# Ranking antibody variants against an Arthrobacter monooxygenase

Target, antibiotic biosynthesis monooxygenase from Arthrobacter: METSAYAIVHFFPGGTKDQYEASVAAAHPGEGQRPPGQIFHAAGPSDGGWRVIAIHESKESWESFRDSTLMPLLQKGVEGGFTTMPEATEIPLHNLLM

Starting antibody Fv: VH: EVQLVQSGAEVKKPGESLKISCKGSGYGFSNMVIGWVRQMPGKGLEWMGMISIADGLEYYSEKFKVQVTISADKSISTAYLQWSSLKASDTAMYYCARLAQSRVSNKDYWGQGTLVTVSS VL: DIVMTQTPLSLSVTPGQPASISCRSSQSLLDSNGNGNVHWYLQKPGQSPQLLIYEVSNRASGVPDRFSGSGSGTDFTLKISRVEAEDVGVYYCMQHTIVNTTFGQGTKVEIK

The predicted pose of the binder on its target:
């Protein structure tokens, strides 16, 4: 079954759990909640840094979150958050089974 | 190996628009964050801002936030720095760069620079 | 913004003698890995800047071992154990974070 879902994988070189938790607290609407249109969120240590895997219901949903939430937070900064700009991989998903 | 190649020198008049480019090649460029650095004649280096090529996240230092636009076209591996209306004070060398961020991202890549001269 | 203050701004050195450049930040530069995000660059005449030292003390690939970096908190130092003619140029310290990226003013190193 085809899907319009859109995955974003962010890798934060040197990133830590504490930085991730501070960044999420600023970027998500509430404790344990995902942004509007984000249907999956997972994160953990990887390759000497921190990796976040997010899936949005569509590319447009990702771009909306990027523009309305992530971009402003990047400009403002998050106290205790990530101190490196993430490297990104975008994946227009062919299939999604959850 | 990543290489960053910038567009050629520009001679412009005040009030004109300008868009200069930074084209990347090599493994991993499409996942990179590209920054822009200004160096006015006889002066030091100034950070202007940066953009994630893949996802379009952009950051501007406060000094340059309304002065320039940073953008990218990932389909041709290119980042841009753009002015809508140049001033004589924009005369400078402009570098694009991908800076080392950590032990796991520990290599710098710099473009050769683009000299922009704005004079009446 | 975090201000990076270099001293001295100019340094005239006899070849073979040591040189030392200080960089002070306006606030502590501690990252989650327990050290600062302070880097050192050399811009030789007519060239793009080149990385010398990353994360305070790590030499970049191809950088001679006469270059060393140290420091913590707000005080960072670049040392050149024996200055060579090829070492002339302007040295910059830089701190780099998503929120704030700033260069020091530069230290011009010349040969006497």
């Amino acid at each position: 079954m085809e899907t319009s879902a859109y995955a974003i994988v962010h890798f934060f070189p040197g990133g830590t759990k504490d930085q991730y938790e501070a960044s999420v607290a600023a970027a998500h609407p509430g404790e344990g909640q995902r942004p509007p249109g984000q249907i999956f969120h997972a994160a953990g240590p990887s390759d000497g840094g921190w990796r976040v895997i997010a899936i949005h219901e569509s590319k447009e949903s990702w771009e909306s979150f990027r523009d309305s939430t992530l971009m402003p937070l990047l400009q403002k900064g998050v106290e205790g958050g990530f101190t490196t700009m993430p490297e990104a991989t975008e994946i227009p998903l062919h299939n999604l089974l959850m | 190996e990543v290489q960053l190649v910038q567009s050629g020198a520009e001679v412009k008049k005040p009030g004109e628009s300008l868009k200069i480019s930074c084209k990347g090649s090599g493994y991993g460029f499409s996942n990179m964050v590209i920054g822009w650095v200004r160096q006015m004649p006889g002066k030091g280096l100034e950070w202007m801002g940066m953009i994630s090529i893949a996802d379009g996240l952009e950051y501007y230092s406060e000094k340059f936030k309304v002065q320039v636009t940073i953008s990218a076209d990932k389909s041709i591996s290119t980042a841009y720095l753009q002015w809508s209306s140049l001033k004589a004070s924009d005369t400078a060398m402009y570098y694009c760069a991908r800076l080392a961020q950590s032990r796991v991202s520990n290599k710098d890549y710099w473009g050769q620079g683009t000299l922009v001269t704005v004079s009446s | 913004d975090i201000v990076m203050t270099q001293t001295p701004l100019s340094l005239s050195v006899t070849p073979g003698q040591p040189a030392s450049i200080s960089c002070r930040s306006s606030q502590s530069l501690l990252d989650s890995n327990g050290n600062g995000n302070v880097h050192w660059y050399l811009q030789k005449p007519g060239q793009s800047p080149q990385l010398l030292i990353y994360e305070v003390s790590n030499r970049a690939s191809g950088v001679p071992d006469r270059f060393s970096g140290s420091g913590s908190g707000t005080d960072f130092t670049l040392k050149i154990s024996r200055v060579e003619a090829e070492d002339v140029g302007v040295y910059y310290c830089m701190q780099h974070t998503i929120v704030n990226t700033t260069f020091g003013q530069g230290t011009k190193v010349e040969i006497k």

The site spans a helical stretch (W62 to K76), a loop running into a strand (F82 to E90), and neighbouring strand residues including H10, F11 and P13. Numbering is sequential along each chain. Binder residues are marked heavy or light, and unmarked residues belong to the target.

All structures and changes in binding here come from computation, not experiment. Each trial mutates the current lead, initially the starting design.

## Trial 1

What does heavy Y59R do?

Prediction: The variant performs about the same in silico and is set aside. Like tyrosine, this CDR-H2 arginine lies against L74 and Q75. It adds a hydrogen bond to Q75 while heavy Y60 loses one, possibly an even trade.

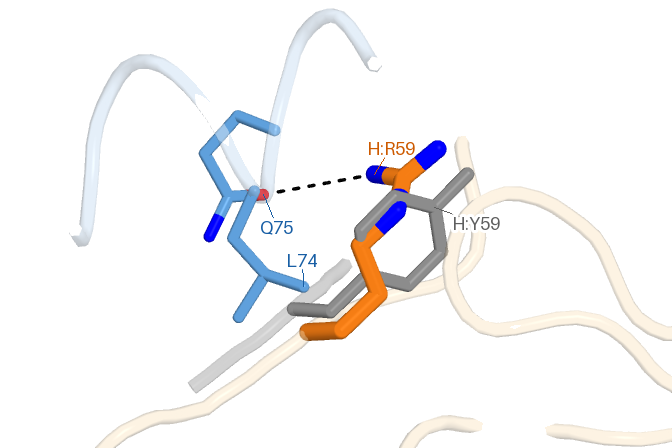
Heavy Y59R beside L74 and Q75, with the old side chain gray, the new one orange and target residues blue. Throughout, dashed lines are the polar contacts of just the one model drawn; only those that persist from model to model count as bonds in the text.

## Trial 2

How does light N33Y/N37T fare in CDR-L1?

Prediction: Computed binding hardly changes, and the current lead stays. Light N33 grazes T16, whereas the tyrosine rests on D18. Neither residue at light 37 makes steady contact.

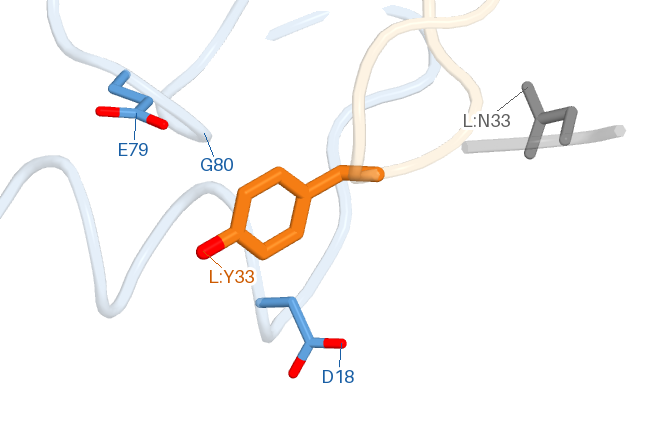
Light N33Y near D18, E79 and G80, with the old binder overlaid on the new pose.

## Trial 3

What follows from heavy D55S/Q101R?

Prediction: This is a poorer predicted binder and is dropped. In the current lead, heavy D55 hydrogen-bonds to H10 and touches W62, A88 and E90, while heavy Q101 bonds to the M85 backbone. Losing these interactions may explain the decline, but the variant cannot be placed reliably.

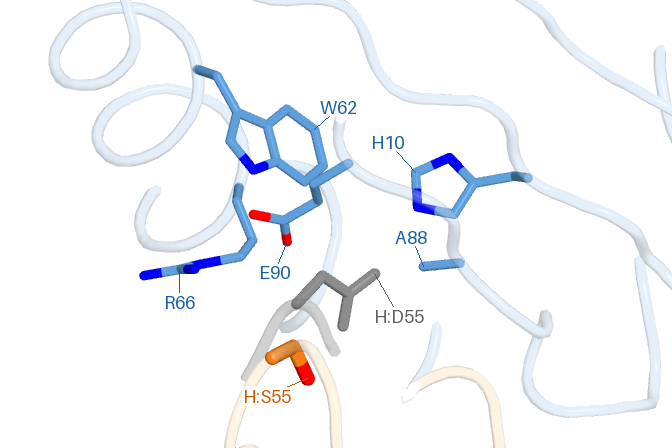
Heavy D55S among H10, W62, R66, A88 and E90.

## Trial 4

Does light S32G matter?

Prediction: The variant ties in silico and is not kept. This CDR-L1 serine has no steady partner, and glycine only brushes T16 and Q19, suggesting a peripheral position.

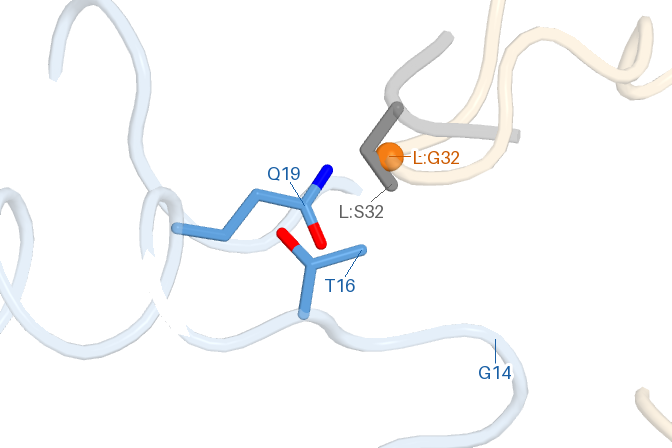
Light S32G near G14, T16 and Q19.

## Trial 5

What happens with light N37H?

Prediction: It far outperforms the current lead in silico and replaces it. Where asparagine makes no steady contact, histidine presses against T83 and hydrogen-bonds to it. The larger polar ring probably bridges a gap to the target loop. Heavy N31 also gains a bond to the A88 backbone.

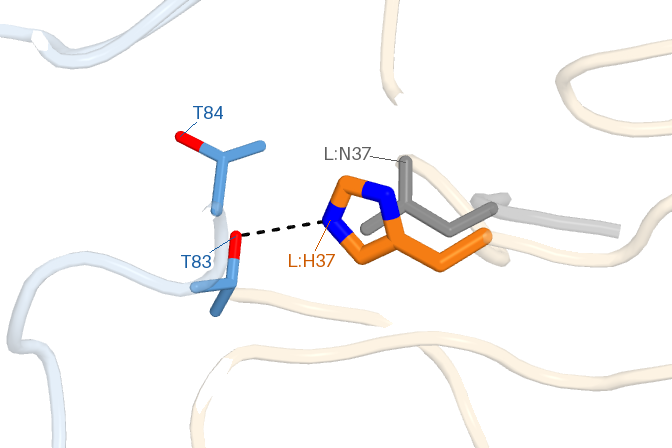
Light N37H beside T83 and T84.

## Trial 6

How does heavy A54G/E58T compare?

Prediction: The result is a better predicted binder, and both mutations carry forward. Heavy 54 loosens its contact with A88, and heavy 58 gives up a backbone hydrogen bond with Q75. However, heavy S52 gains a bond to the P86 backbone, so CDR-H2 may settle more comfortably. Neither mutation can be credited alone.

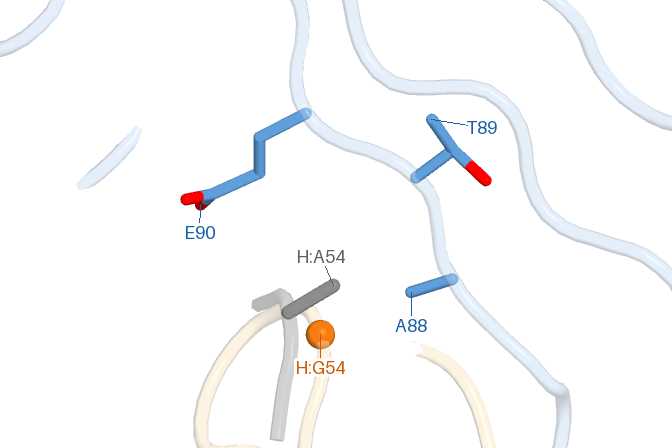
Heavy A54G beside A88, T89 and E90.

## Trial 7

What does heavy S105Y do in CDR-H3?

Prediction: Modelled binding is about level, so serine stays. Serine touches P13, while tyrosine also reaches F11 and hydrogen-bonds to E87. Losses elsewhere, between heavy S102 and P13 and between light N33 and T16, may offset this.

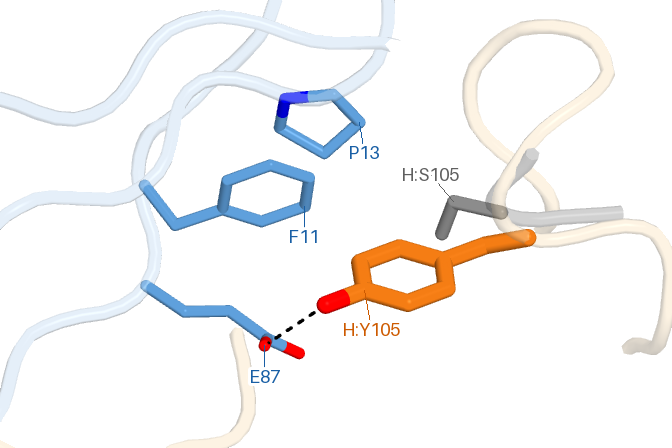
Heavy S105Y with F11, P13 and E87.

## Trial 8

What comes of heavy G54Y/light H37Y?

Prediction: The pair underperforms badly in silico and is discarded. The glycine sits close to A88 and E90, and the histidine bonds to T83. Tyrosine might crowd either spot, but there is no trustworthy pose to show this.

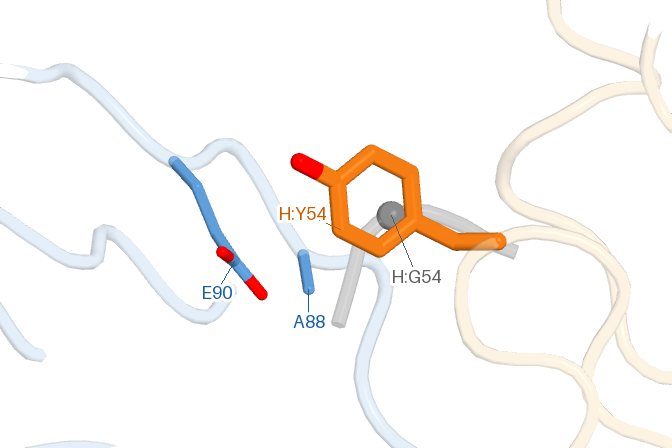
Heavy G54Y near A88 and E90.

## Trial 9

How does heavy M32K/light H96F fare?

Prediction: It outperforms the current lead in silico, and both mutations are kept. In CDR-H1, lysine forms a salt bridge with E87 where methionine has no steady contact. Light 96 engages the target neither before nor after. Charge pairing is a plausible cause, though the two effects are not separated.

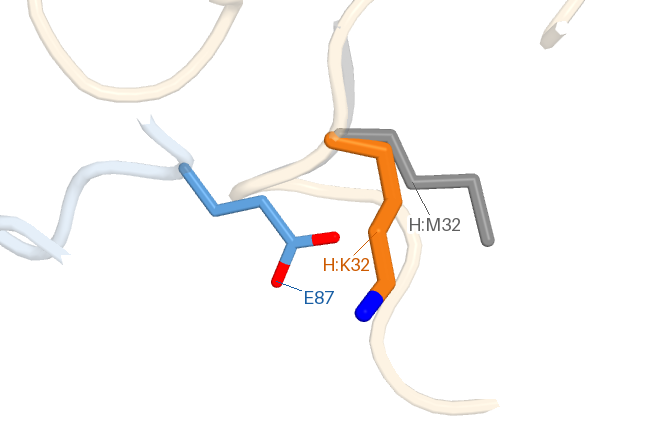
Heavy M32K beside E87.

## Trial 10

What is the effect of heavy L57F/light H37T?

Prediction: This much poorer predicted binder is rejected. Phenylalanine keeps leucine's contacts with R66 and M71 but trades L70 for M85, and threonine lacks histidine's now faint contact with T83. The pose shifts, breaking the bonds from heavy S52 to P86 and heavy D55 to H10. Either mutation could be responsible.

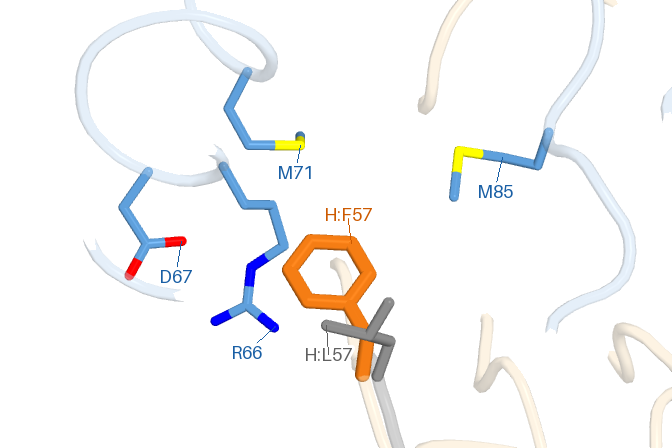
Heavy L57F among R66, D67, M71 and M85, with the old binder overlaid on the new pose.

## Trial 11

Does heavy Y59L change anything?

Prediction: It is a comparable predicted binder, and tyrosine remains. Leucine preserves the packing against L74 and Q75 and adds M85. Several sizeable side chains apparently serve here.

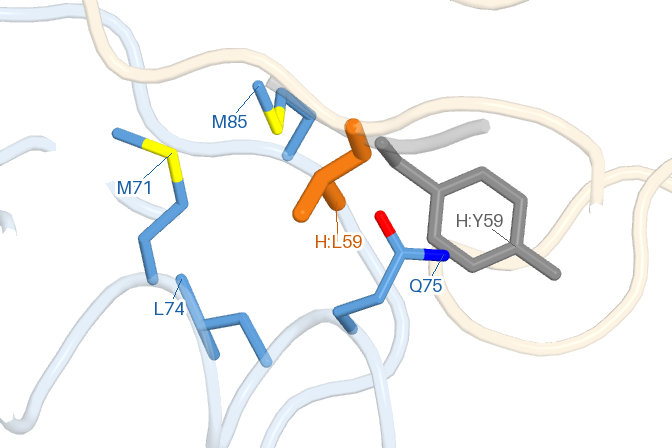
Heavy Y59L with M71, L74, Q75 and M85.

## Trial 12

What does heavy I51F do in CDR-H2?

Prediction: In silico it underperforms by a wide margin and is dropped. Isoleucine only skims M85, and phenylalanine has no steady contact, so direct contacts explain little. The ring may distort the loop, since neighbouring heavy S52 loses its bond to P86.

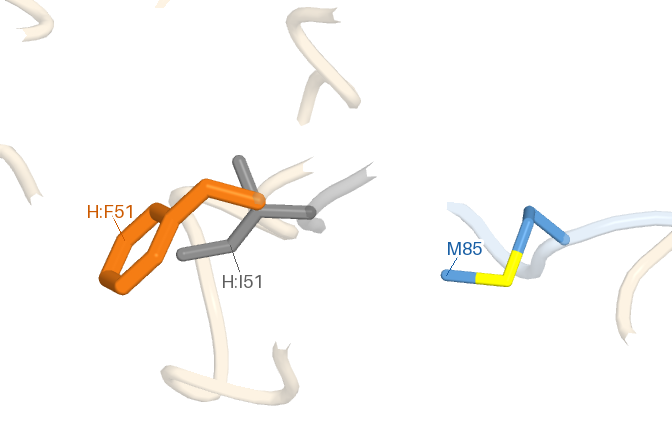
Heavy I51F near M85.

## Trial 13

How does heavy N31D/V33D fare in CDR-H1?

Prediction: The variant is a far poorer predicted binder and is not kept. Heavy 31 swaps a backbone bond with A88 for a hydrogen bond to T89, while heavy 33 nearly loses M85. Carboxylates probably suit neither that nonpolar methionine nor the nearby acidic E87.

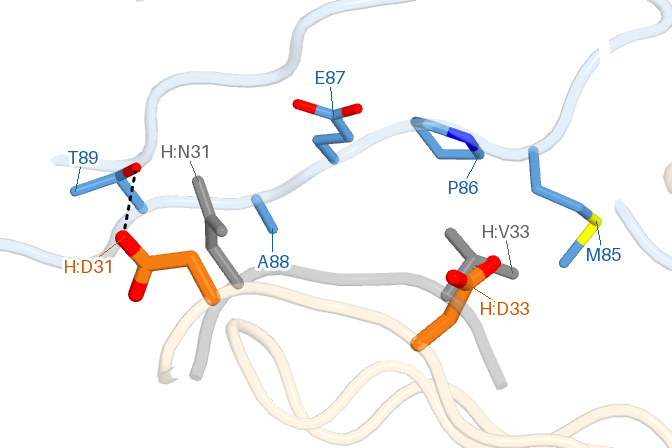
Heavy N31D/V33D along M85 to T89.

## Trial 14

What follows from heavy Q101N/light T97L?

Prediction: It roughly matches the current lead in silico, and neither mutation is adopted. The shorter asparagine leaves T84 and M85 for P13, while light 97 trades packing against T83 for a backbone hydrogen bond. Light V99 takes over from light I98 in bonding to the T83 backbone, so the rearrangements may balance.

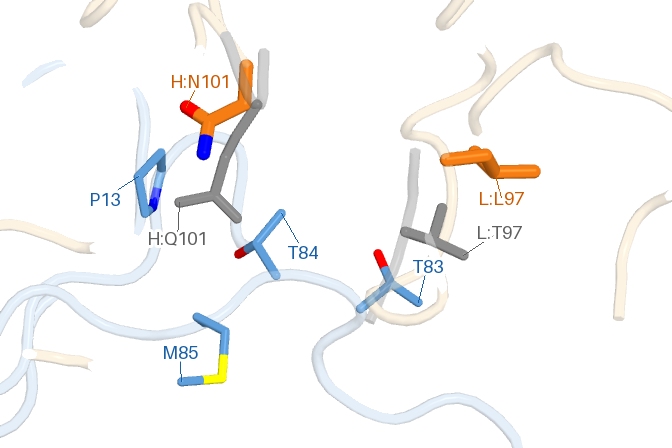
Heavy Q101N/light T97L with P13, T83, T84 and M85.

## Trial 15

What does heavy S105Y do in the current lead?

Prediction: This time it gives a better predicted binder and carries forward. Tyrosine retains serine's P13 contact and again bonds to E87. Heavy S102 now keeps P13 and gains a bond to the G14 backbone, although heavy R98 loses its salt bridge with E87. The contrast with trial 7 suggests that the benefit depends on the heavy M32K/light H96F background.

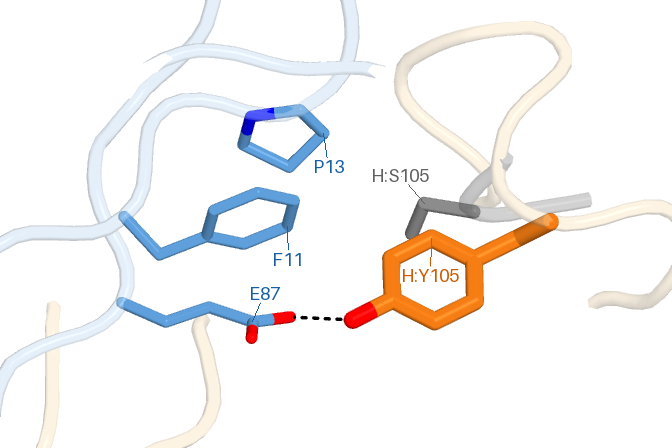
Heavy S105Y beside F11, P13 and E87.

## Trial 16

How does heavy G54W/Q101D compare?

Prediction: It greatly underperforms in silico and is discarded. Tryptophan may not fit where glycine approaches A88 and E90, and aspartate may forfeit glutamine's hold on T84 and M85. Without a dependable pose, both explanations are tentative.

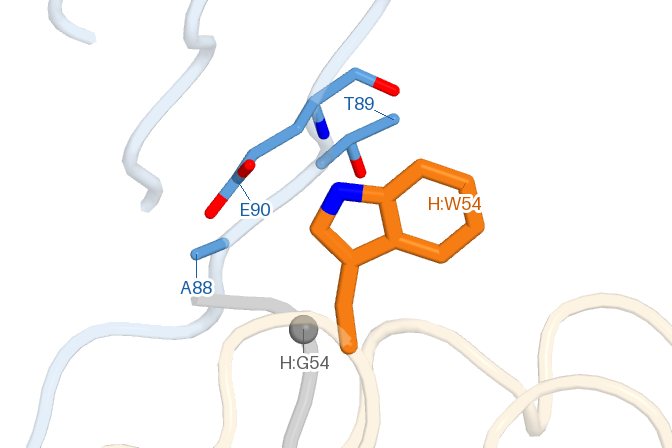
Heavy G54W near A88, T89 and E90.

## Trial 17

What happens with heavy S52M/light I98Y?

Prediction: A much poorer predicted binder results, and the current lead stands. Methionine touches P86 but lacks the hydroxyl for serine's hydrogen bond. In CDR-L3, tyrosine keeps L74 and the backbone bond to T83 but exchanges isoleucine's packing along T83 to M85 for P86. Heavy D55 also loses H10 and W62. Added bulk at either position may unseat the interface.

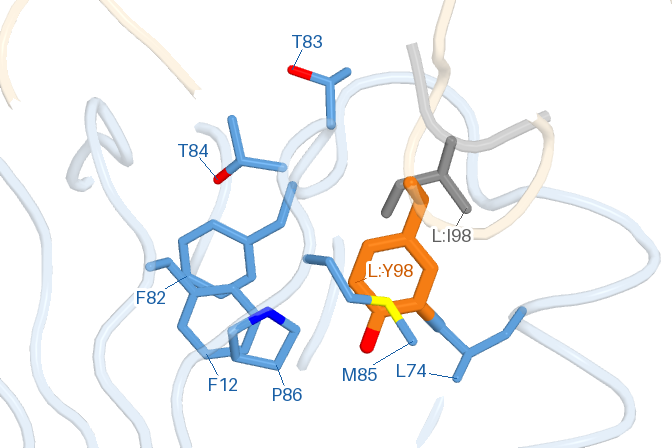
Light I98Y among F12, L74 and F82 to P86.

## What this target wants

The best predicted binder overall carries heavy M32K/A54G/E58T/S105Y and light N37H/H96F. It far outperforms the start in silico, and its interface is modelled with confidence.

Its sequence: VH: EVQLVQSGAEVKKPGESLKISCKGSGYGFSNKVIGWVRQMPGKGLEWMGMISIGDGLTYYSEKFKVQVTISADKSISTAYLQWSSLKASDTAMYYCARLAQSRVYNKDYWGQGTLVTVSS VL: DIVMTQTPLSLSVTPGQPASISCRSSQSLLDSNGNGHVHWYLQKPGQSPQLLIYEVSNRASGVPDRFSGSGSGTDFTLKISRVEAEDVGVYYCMQFTIVNTTFGQGTKVEIK

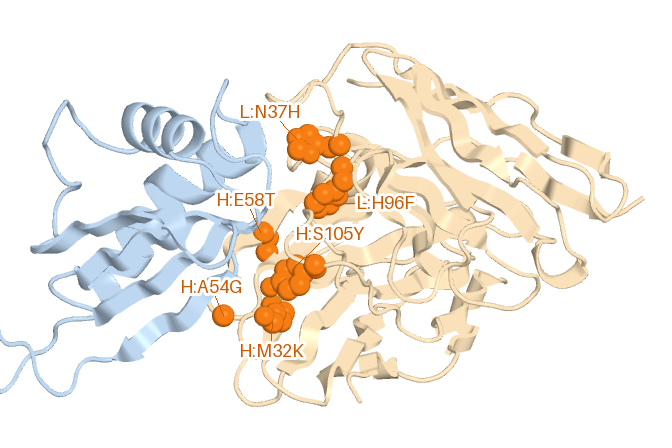
The final complex, with the target pale blue, the binder pale orange and side chains that differ from the start as orange spheres.

The predictions favor aliphatic, nonpolar side chains around M85 and the helical face: heavy V33, M50 and L57, and light I98. Around them they favor hydrogen-bonding partners of suitable reach: heavy S52 for the P86 backbone, heavy D55 for H10, and light H37 near T83, although that contact is not steady in the final model. The acidic E87 appears well served by a positive charge at heavy 32 together with tyrosine at heavy 105.

Heavy 59 and light 32 and 33 tolerate the substitutions tried. The predictions disfavor phenylalanine at heavy 51. On the weaker evidence of paired mutations, they also argue against aromatic rings at heavy 54, heavy 57 and light 98, extra bulk at heavy 52, replacing light H37 or heavy D55, and new acidic residues facing M85 and E87.